# Mutating a nanobody against a bacterial acylphosphatase

The target was a bacterial acylphosphatase: MPCLHCIVEGRVQGVGFRYFAENQALALGLSGWVRNLRDGSVETEAEGPREALEQYLAALRRGPAFARVSALRETWSEAEGRLQGFRVERTL

The starting binder was a nanobody (VHH) of 117 residues: QVQLQESGGGLVQPGGSLRLSCAASGSTISDANMGWYRQAPGKQREPVAISYADGSTGYAEPVKGRFTISRDNAQNKVYLQMNSLKPEDTAVYYCWLFDLRTDDYSWGQGTQVTVSS

This is the structural model for those sequences.
């Protein structure tokens, strides 16, 4: 089962991005998390079927209505199946 | 603890106007982005408008030109002026606050807006 890790850059904090990401992931049945980083970016990790993860990635590239995504760095790996549900994590 | 209290909702005819108010306590809104979301029956919450701490604003496409967001930092309130209301604007409207100092967000309880003849 694949795992997707993303760093999203741009005007992505304070615009409802984490709420948007959570809603997308839950609708797609993904497990994982999303958080703000102190450098202004948003970090997320998700596990699930490849097609669902690709839809999640596409959603992150668009962002919510008030965000401006300027860059997205994606990394794919194999999930260990340890993520349960999808949650918003504290800022690092 | 941040608390948000919405008011100003109600029943209005198509083409009418309403002004929503959101009073914040436990945080100073000059250090926050604030905005409005709405949720119609059977739908997910969707963004309506945002007031950034730096004074800029943003609007969702369906409400551009009809809704205006504003803030009063002295009274710690944000407002949504809704003009030319349509039946599709019927929803619960939620005030939202993102505290730039703490990176926390808060939601109000919601206020019902119904546009019907």

Residues are numbered sequentially along each chain, without an antibody numbering scheme. Every structure and outcome here was computed, and none rests on a binding measurement.

The site on the target centered on loop residues Arg11, Gly14, Val15, Ala65 and Phe66, and extended to helical Arg18 and Tyr19, strand residue Asn36 and Thr91 near the C-terminus. It offered hydrophobic surface, exposed backbone and positive charge. The starting nanobody met it with all three CDR loops and framework residue Pro47.

Each design was made from, and compared with, the best one so far, called the working design.

## 1. Tyr52 to Asp and Asp54 to Glu

Both mutations lay in CDR2. Tyr52 packed against target Arg11 and Val15 and hydrogen-bonded to the backbone of target Phe66, while Asp54 formed a salt bridge with that arginine.

Predicted affinity decreased, and the complex could not be modelled with confidence. Losing the ring may have cost more than an extra negative charge could repay, though the longer Glu54 may also have contributed.

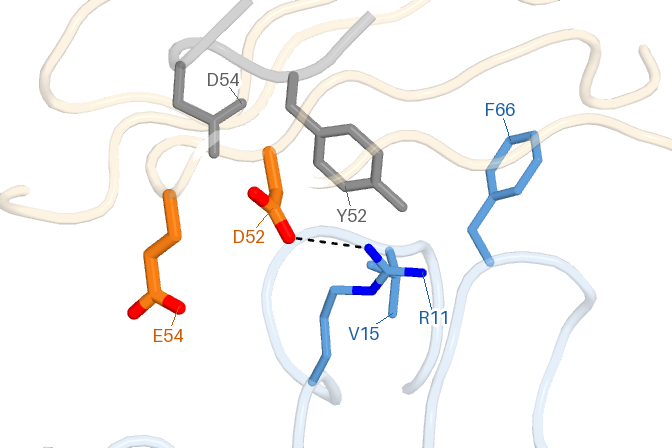
Tyr52 to Asp and Asp54 to Glu near target Arg11, Val15 and Phe66, with old side chains in gray, new ones in orange and target residues in blue. Each close-up shows one of several predicted models, with close polar atoms joined by dashes; the discussion ignores those that don't recur across predictions.

## 2. Asp54 to Ser and Tyr105 to Arg

Asp54 paired with target Arg11, and Tyr105 in CDR3 grazed target Arg18.

This design scored below the working design and had no reliable pose. Either mutation could have been responsible, since one removed a negative charge beside an arginine and the other added a positive charge beside a second.

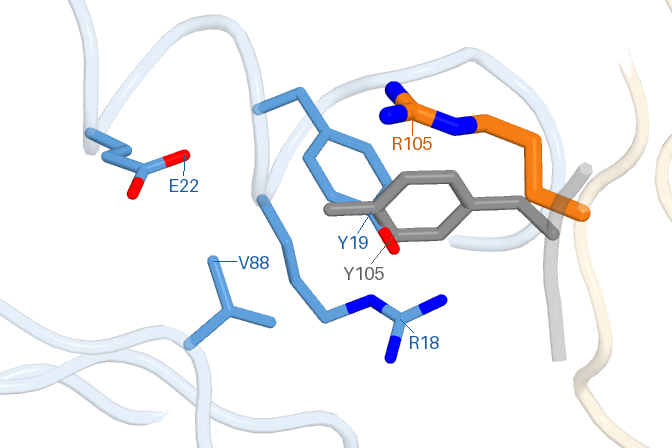
Tyr105 to Arg, with target Arg18, Tyr19, Glu22 and Val88.

## 3. Tyr59 to Met

Tyr59 in CDR2 made only glancing contact with target Phe66.

Predicted affinity was essentially unchanged, and the mutation was not kept. Met59 touched the ring just as lightly, suggesting that neither side chain contributed much.

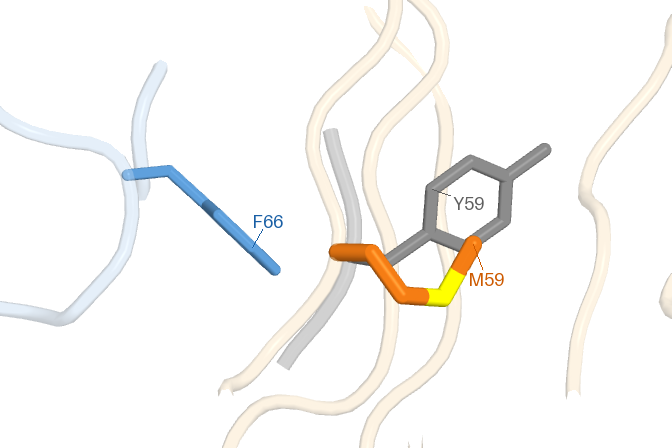
Tyr59 to Met, with target Phe66.

## 4. Gly58 to Ile

Gly58, also in CDR2, lay at the margin of target Phe66.

The mutant was predicted to bind more weakly, and its placement was uncertain. A β-branched side chain needs more room and allows fewer backbone conformations than glycine, and either could have disturbed the loop.

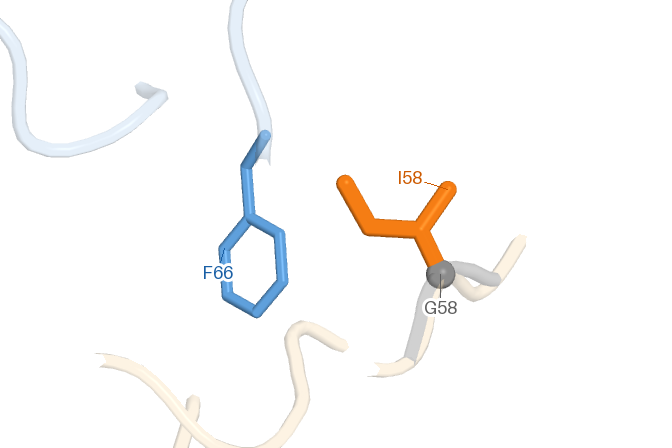
Gly58 to Ile beside target Phe66.

## 5. Ser56 to Trp

Ser56 in CDR2 just brushed target Arg11.

Tryptophan decreased predicted affinity and left no dependable model of the complex. An indole can stack on arginine, but here its bulk may have crowded the neighboring contacts.

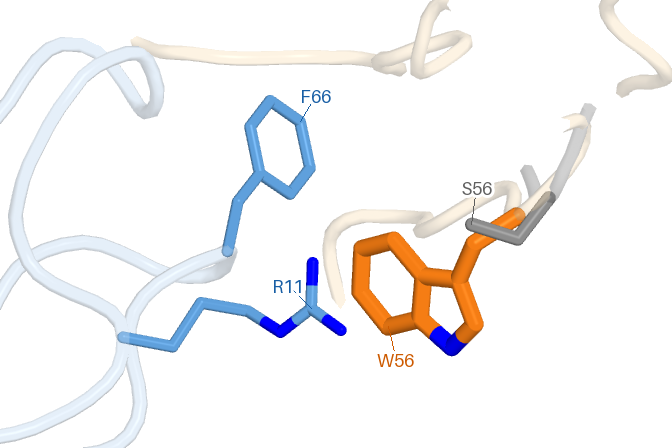
Ser56 to Trp, with target Arg11 and Phe66.

## 6. Tyr52 to Met

This mutation replaced the ring that lay on target Arg11 and Val15 and bonded to the Phe66 backbone.

The design scored about level with the working design and was not adopted. Its pose was uncertain, so the tie deserves caution. Methionine is long and nonpolar and may have supplied some of the same packing.

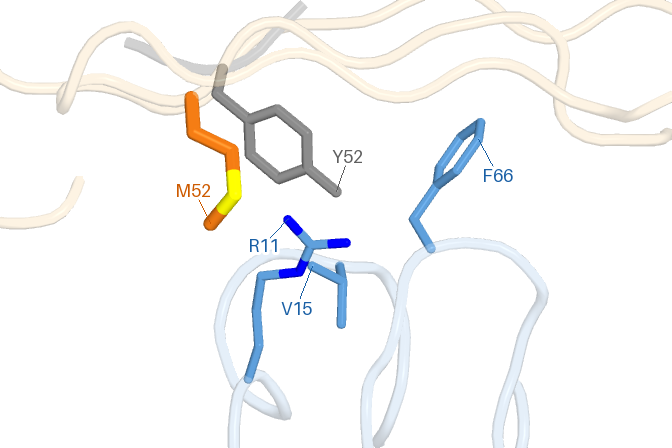
Tyr52 to Met among target Arg11, Val15 and Phe66.

## 7. Phe98 to Gln

Phe98 in CDR3 packed against target Gly14.

With glutamine, the nanobody was predicted to bind more weakly, and no clear pose emerged. The neutral amide probably gave up the ring's packing without gaining a strong interaction in return.

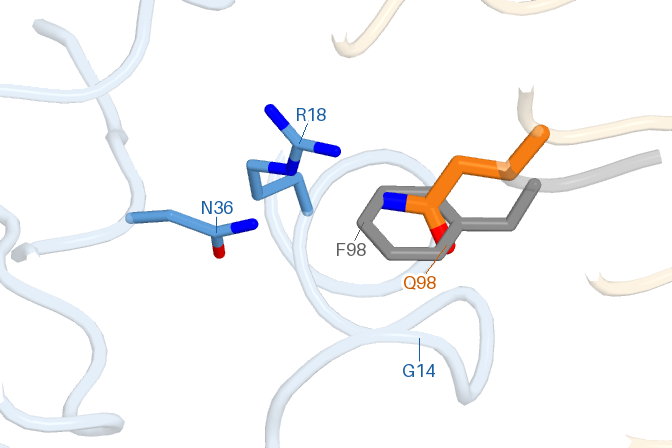
Phe98 to Gln, with target Gly14, Arg18 and Asn36.

## 8. Tyr52 to Pro

Tyr52 still bridged target Arg11, Val15 and the backbone of Phe66.

Proline scored below tyrosine, without a trustworthy pose. Its short ring was unlikely to span the same surface, and it may also have strained the CDR2 backbone.

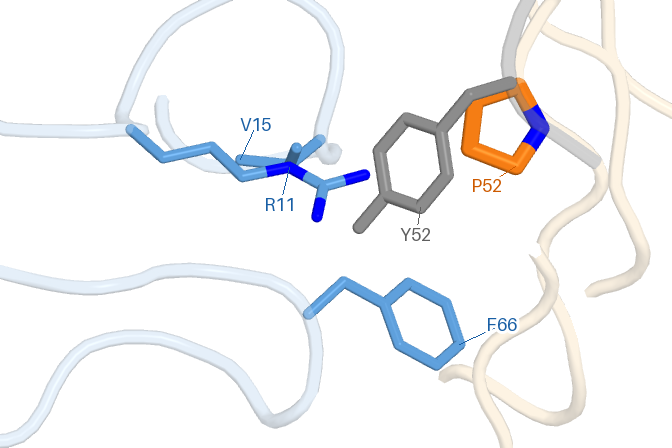
Tyr52 to Pro, with target Arg11, Val15 and Phe66.

## 9. Ile50 to Leu

Ile50 in CDR2 rested on the hydrophobic pair of target Val15 and Phe66.

Predicted affinity increased, and this became the working design. Leu50 touched the same two residues, so the contacts did not explain the gain. Moving the branch point may have adjusted the fit.

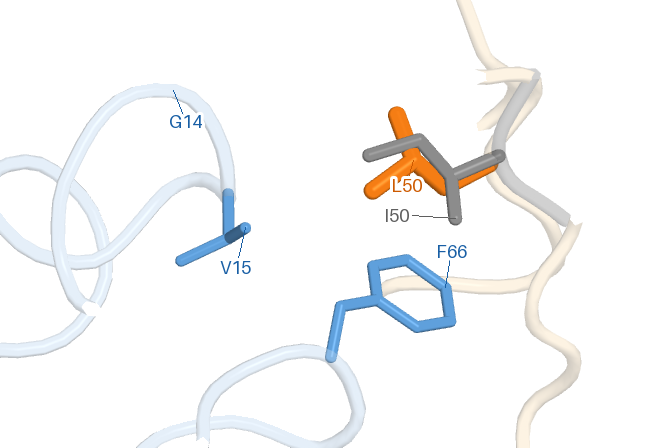
Ile50 to Leu, with target Gly14, Val15 and Phe66.

## 10. Tyr59 to Met and Tyr105 to Glu

In the working design, Tyr59 skimmed target Phe66 and Tyr105 packed against target Arg18.

The double mutant was predicted to bind more tightly, and both mutations were carried forward. Met59 remained peripheral, while Glu105 kept the packing on Arg18 and added a salt bridge to it. That charge pair was the likelier cause, because Met59 alone had made little difference in design 3, although Glu105 was never tested alone.

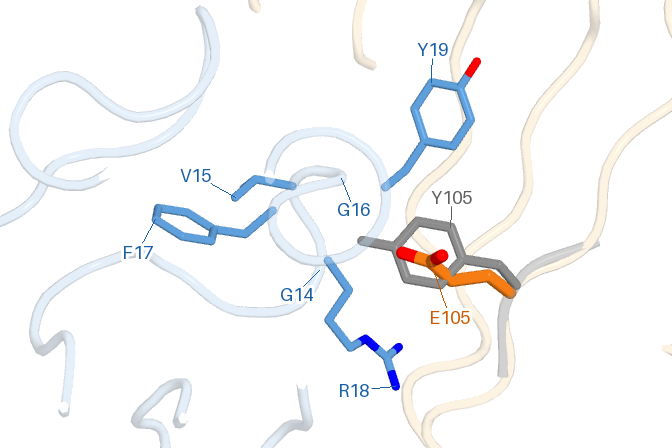
Tyr105 to Glu beside the target stretch from Gly14 to Tyr19, including Arg18.

## 11. Asn33 to Tyr and Phe98 to Tyr

Asn33 in CDR1 hydrogen-bonded to the backbone of target Gly14, and Phe98 packed on the same glycine.

Predicted affinity decreased sharply, and the binding mode became uncertain. A ring at 33 could have broken the hydrogen bond and crowded the target loop, but its effect could not be separated from that of the new hydroxyl at 98.

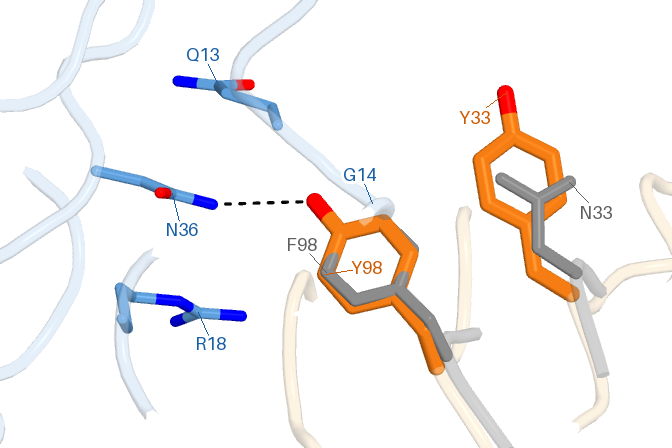
Asn33 to Tyr and Phe98 to Tyr, with target Gln13, Gly14, Arg18 and Asn36.

## 12. Asn33 to His and Tyr52 to Ser

Both original residues bonded to target backbone, Asn33 at Gly14 and Tyr52 at Phe66. Tyr52 also covered target Arg11 and Val15.

The pair scored below the working design and could not be placed reliably. Histidine may have been too bulky for the first position, serine too small for the second, or both.

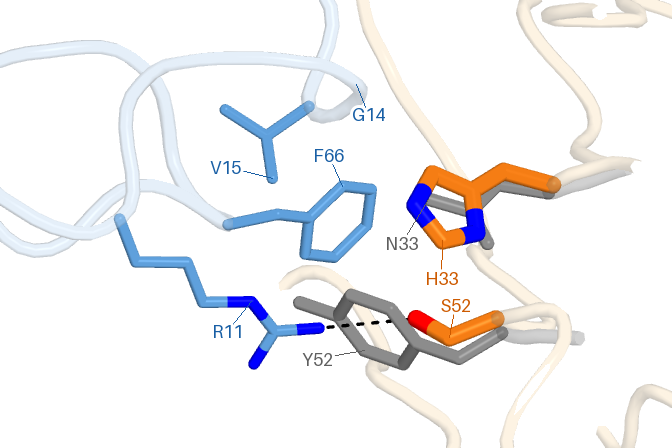
Asn33 to His and Tyr52 to Ser, with target Arg11, Gly14, Val15 and Phe66.

## 13. Leu50 to Ile and Phe98 to Asp

Leu50 packed on target Val15 and Phe66, and Phe98 on target Gly14. The first mutation restored the starting residue.

Predicted affinity increased, and the working design took both mutations. Ile50 made the same contacts as leucine, while Asp98 stayed against Gly14 and gave target Arg18 a second salt bridge. Neither was isolated here, but isoleucine had earlier scored below leucine, which pointed toward Asp98. The decrease with neutral glutamine in design 7 also suggested that charge mattered more than polarity alone.

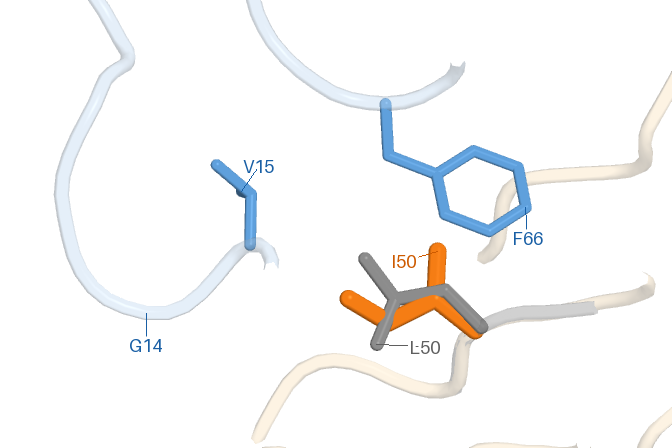
Leu50 to Ile, with target Gly14, Val15 and Phe66.

## 14. Asn33 to Glu

Asn33 had been the hydrogen-bond partner of the target's Gly14 backbone.

The mutant was predicted to bind much more weakly and lacked a credible pose. Glutamate is longer than asparagine and cannot donate a hydrogen bond when charged, so it probably suited this backbone contact poorly.

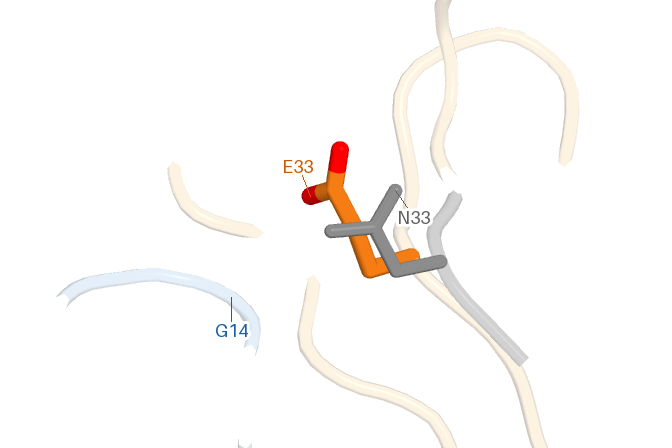
Asn33 to Glu beside target Gly14.

## 15. Tyr52 to Thr and Met59 to Tyr

Tyr52 now packed on target Arg11 and bonded to the Phe66 backbone, while Met59 scarcely reached Phe66.

This design scored far below the working design, with its orientation unresolved. Exchanging tyrosine and methionine at 59 had mattered little in design 3, making the short Thr52 the more likely cause.

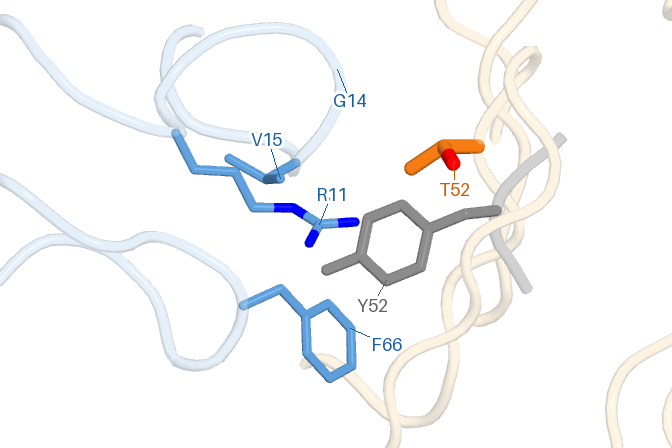
Tyr52 to Thr, with target Arg11, Gly14, Val15 and Phe66.

## 16. Asn33 to Phe

This mutation removed the amide that bonded to target Gly14.

A large decrease in predicted affinity followed, again without a secure pose. Phenylalanine has no side-chain hydrogen-bonding group and, like tyrosine, histidine and glutamate, is larger than asparagine. The position appeared to need a compact polar residue.

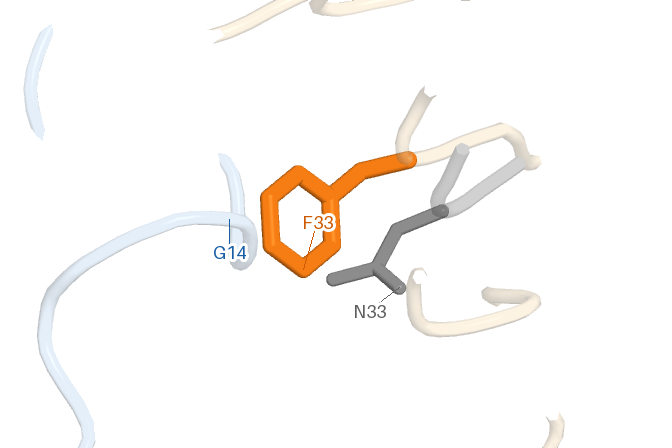
Asn33 to Phe beside target Gly14.

## 17. Tyr52 to Lys

Tyr52 lay against target Arg11 and reached the backbone of target Phe66.

Lysine was predicted to bind more weakly. Its positive charge sat close to Arg11, where repulsion probably outweighed any packing from its long chain.

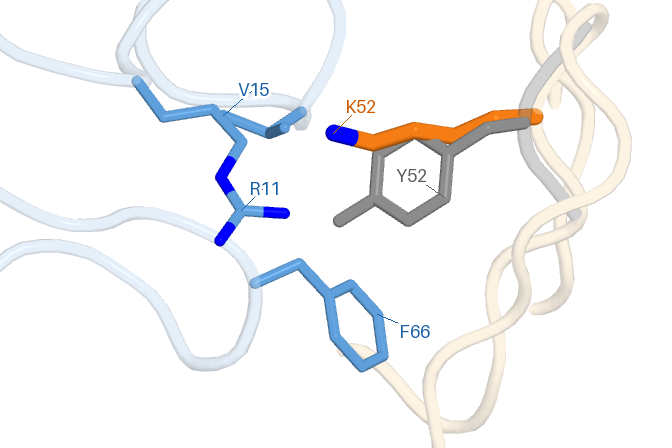
Tyr52 to Lys, with target Arg11, Val15 and Phe66.

## 18. Tyr52 to Phe

This mutation removed only the hydroxyl from the residue that packed on target Arg11 and bonded to the Phe66 backbone.

Predicted affinity increased, and the mutation was kept. Phe52 lost the hydrogen bond but packed on both Arg11 and Val15 of the target, so the ring may have been freed to settle better. A large, uncharged side chain seemed to be the main requirement, consistent with methionine's tentative tie and the decreases in designs carrying short or charged residues here.

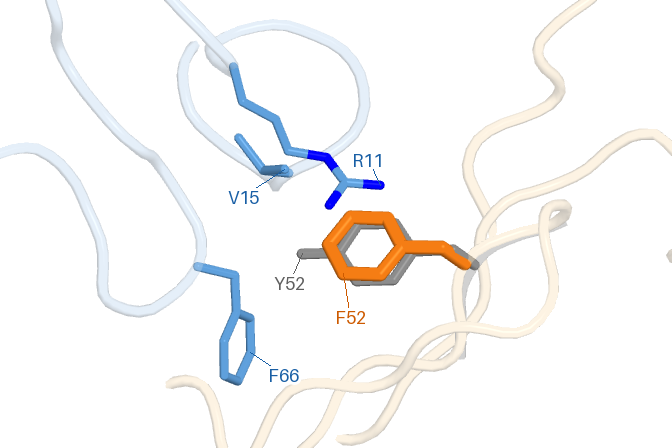
Tyr52 to Phe, with target Arg11, Val15 and Phe66.

## What the target favored

Design 18 was the best overall: QVQLQESGGGLVQPGGSLRLSCAASGSTISDANMGWYRQAPGKQREPVAISFADGSTGMAEPVKGRFTISRDNAQNKVYLQMNSLKPEDTAVYYCWLDDLRTDDESWGQGTQVTVSS

It differed from the start by Tyr52 to Phe, Tyr59 to Met, Phe98 to Asp and Tyr105 to Glu. It scored far above the starting nanobody, and its interface was modelled with confidence.

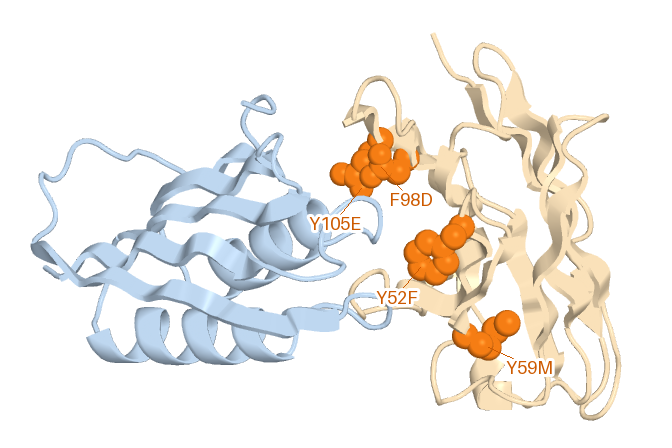
The whole final complex, with the target in pale blue, the binder in pale orange and side chains that differ from the start as orange spheres.

The predictions favored hydrophobic cover for the target's loops. Binder Ile50 packed on target Val15 and Phe66, where leucine also served, and Phe52 lay on Arg11 and Val15. Around target Arg18 they favored negative charge, supplied by binder Asp98 and Glu105. At the target's Gly14 backbone they favored Asn33 over every replacement tried.

Other contacts in the final model were never tested by mutation. Binder Trp96 packed on target Gly14, Val15 and Gly16, and Pro47 on Ala65 and Phe66. Framework Tyr37, Arg45 and Trp107 gathered around target Tyr19, while binder Asp103 hydrogen-bonded to target Arg18, Asn36 and Thr91.

Binder position 59 accepted either tyrosine or methionine. The predictions argued against larger side chains at 33, short or charged ones at 52, bulk at 56 and 58, and positive charge facing target Arg11 or, less certainly, Arg18.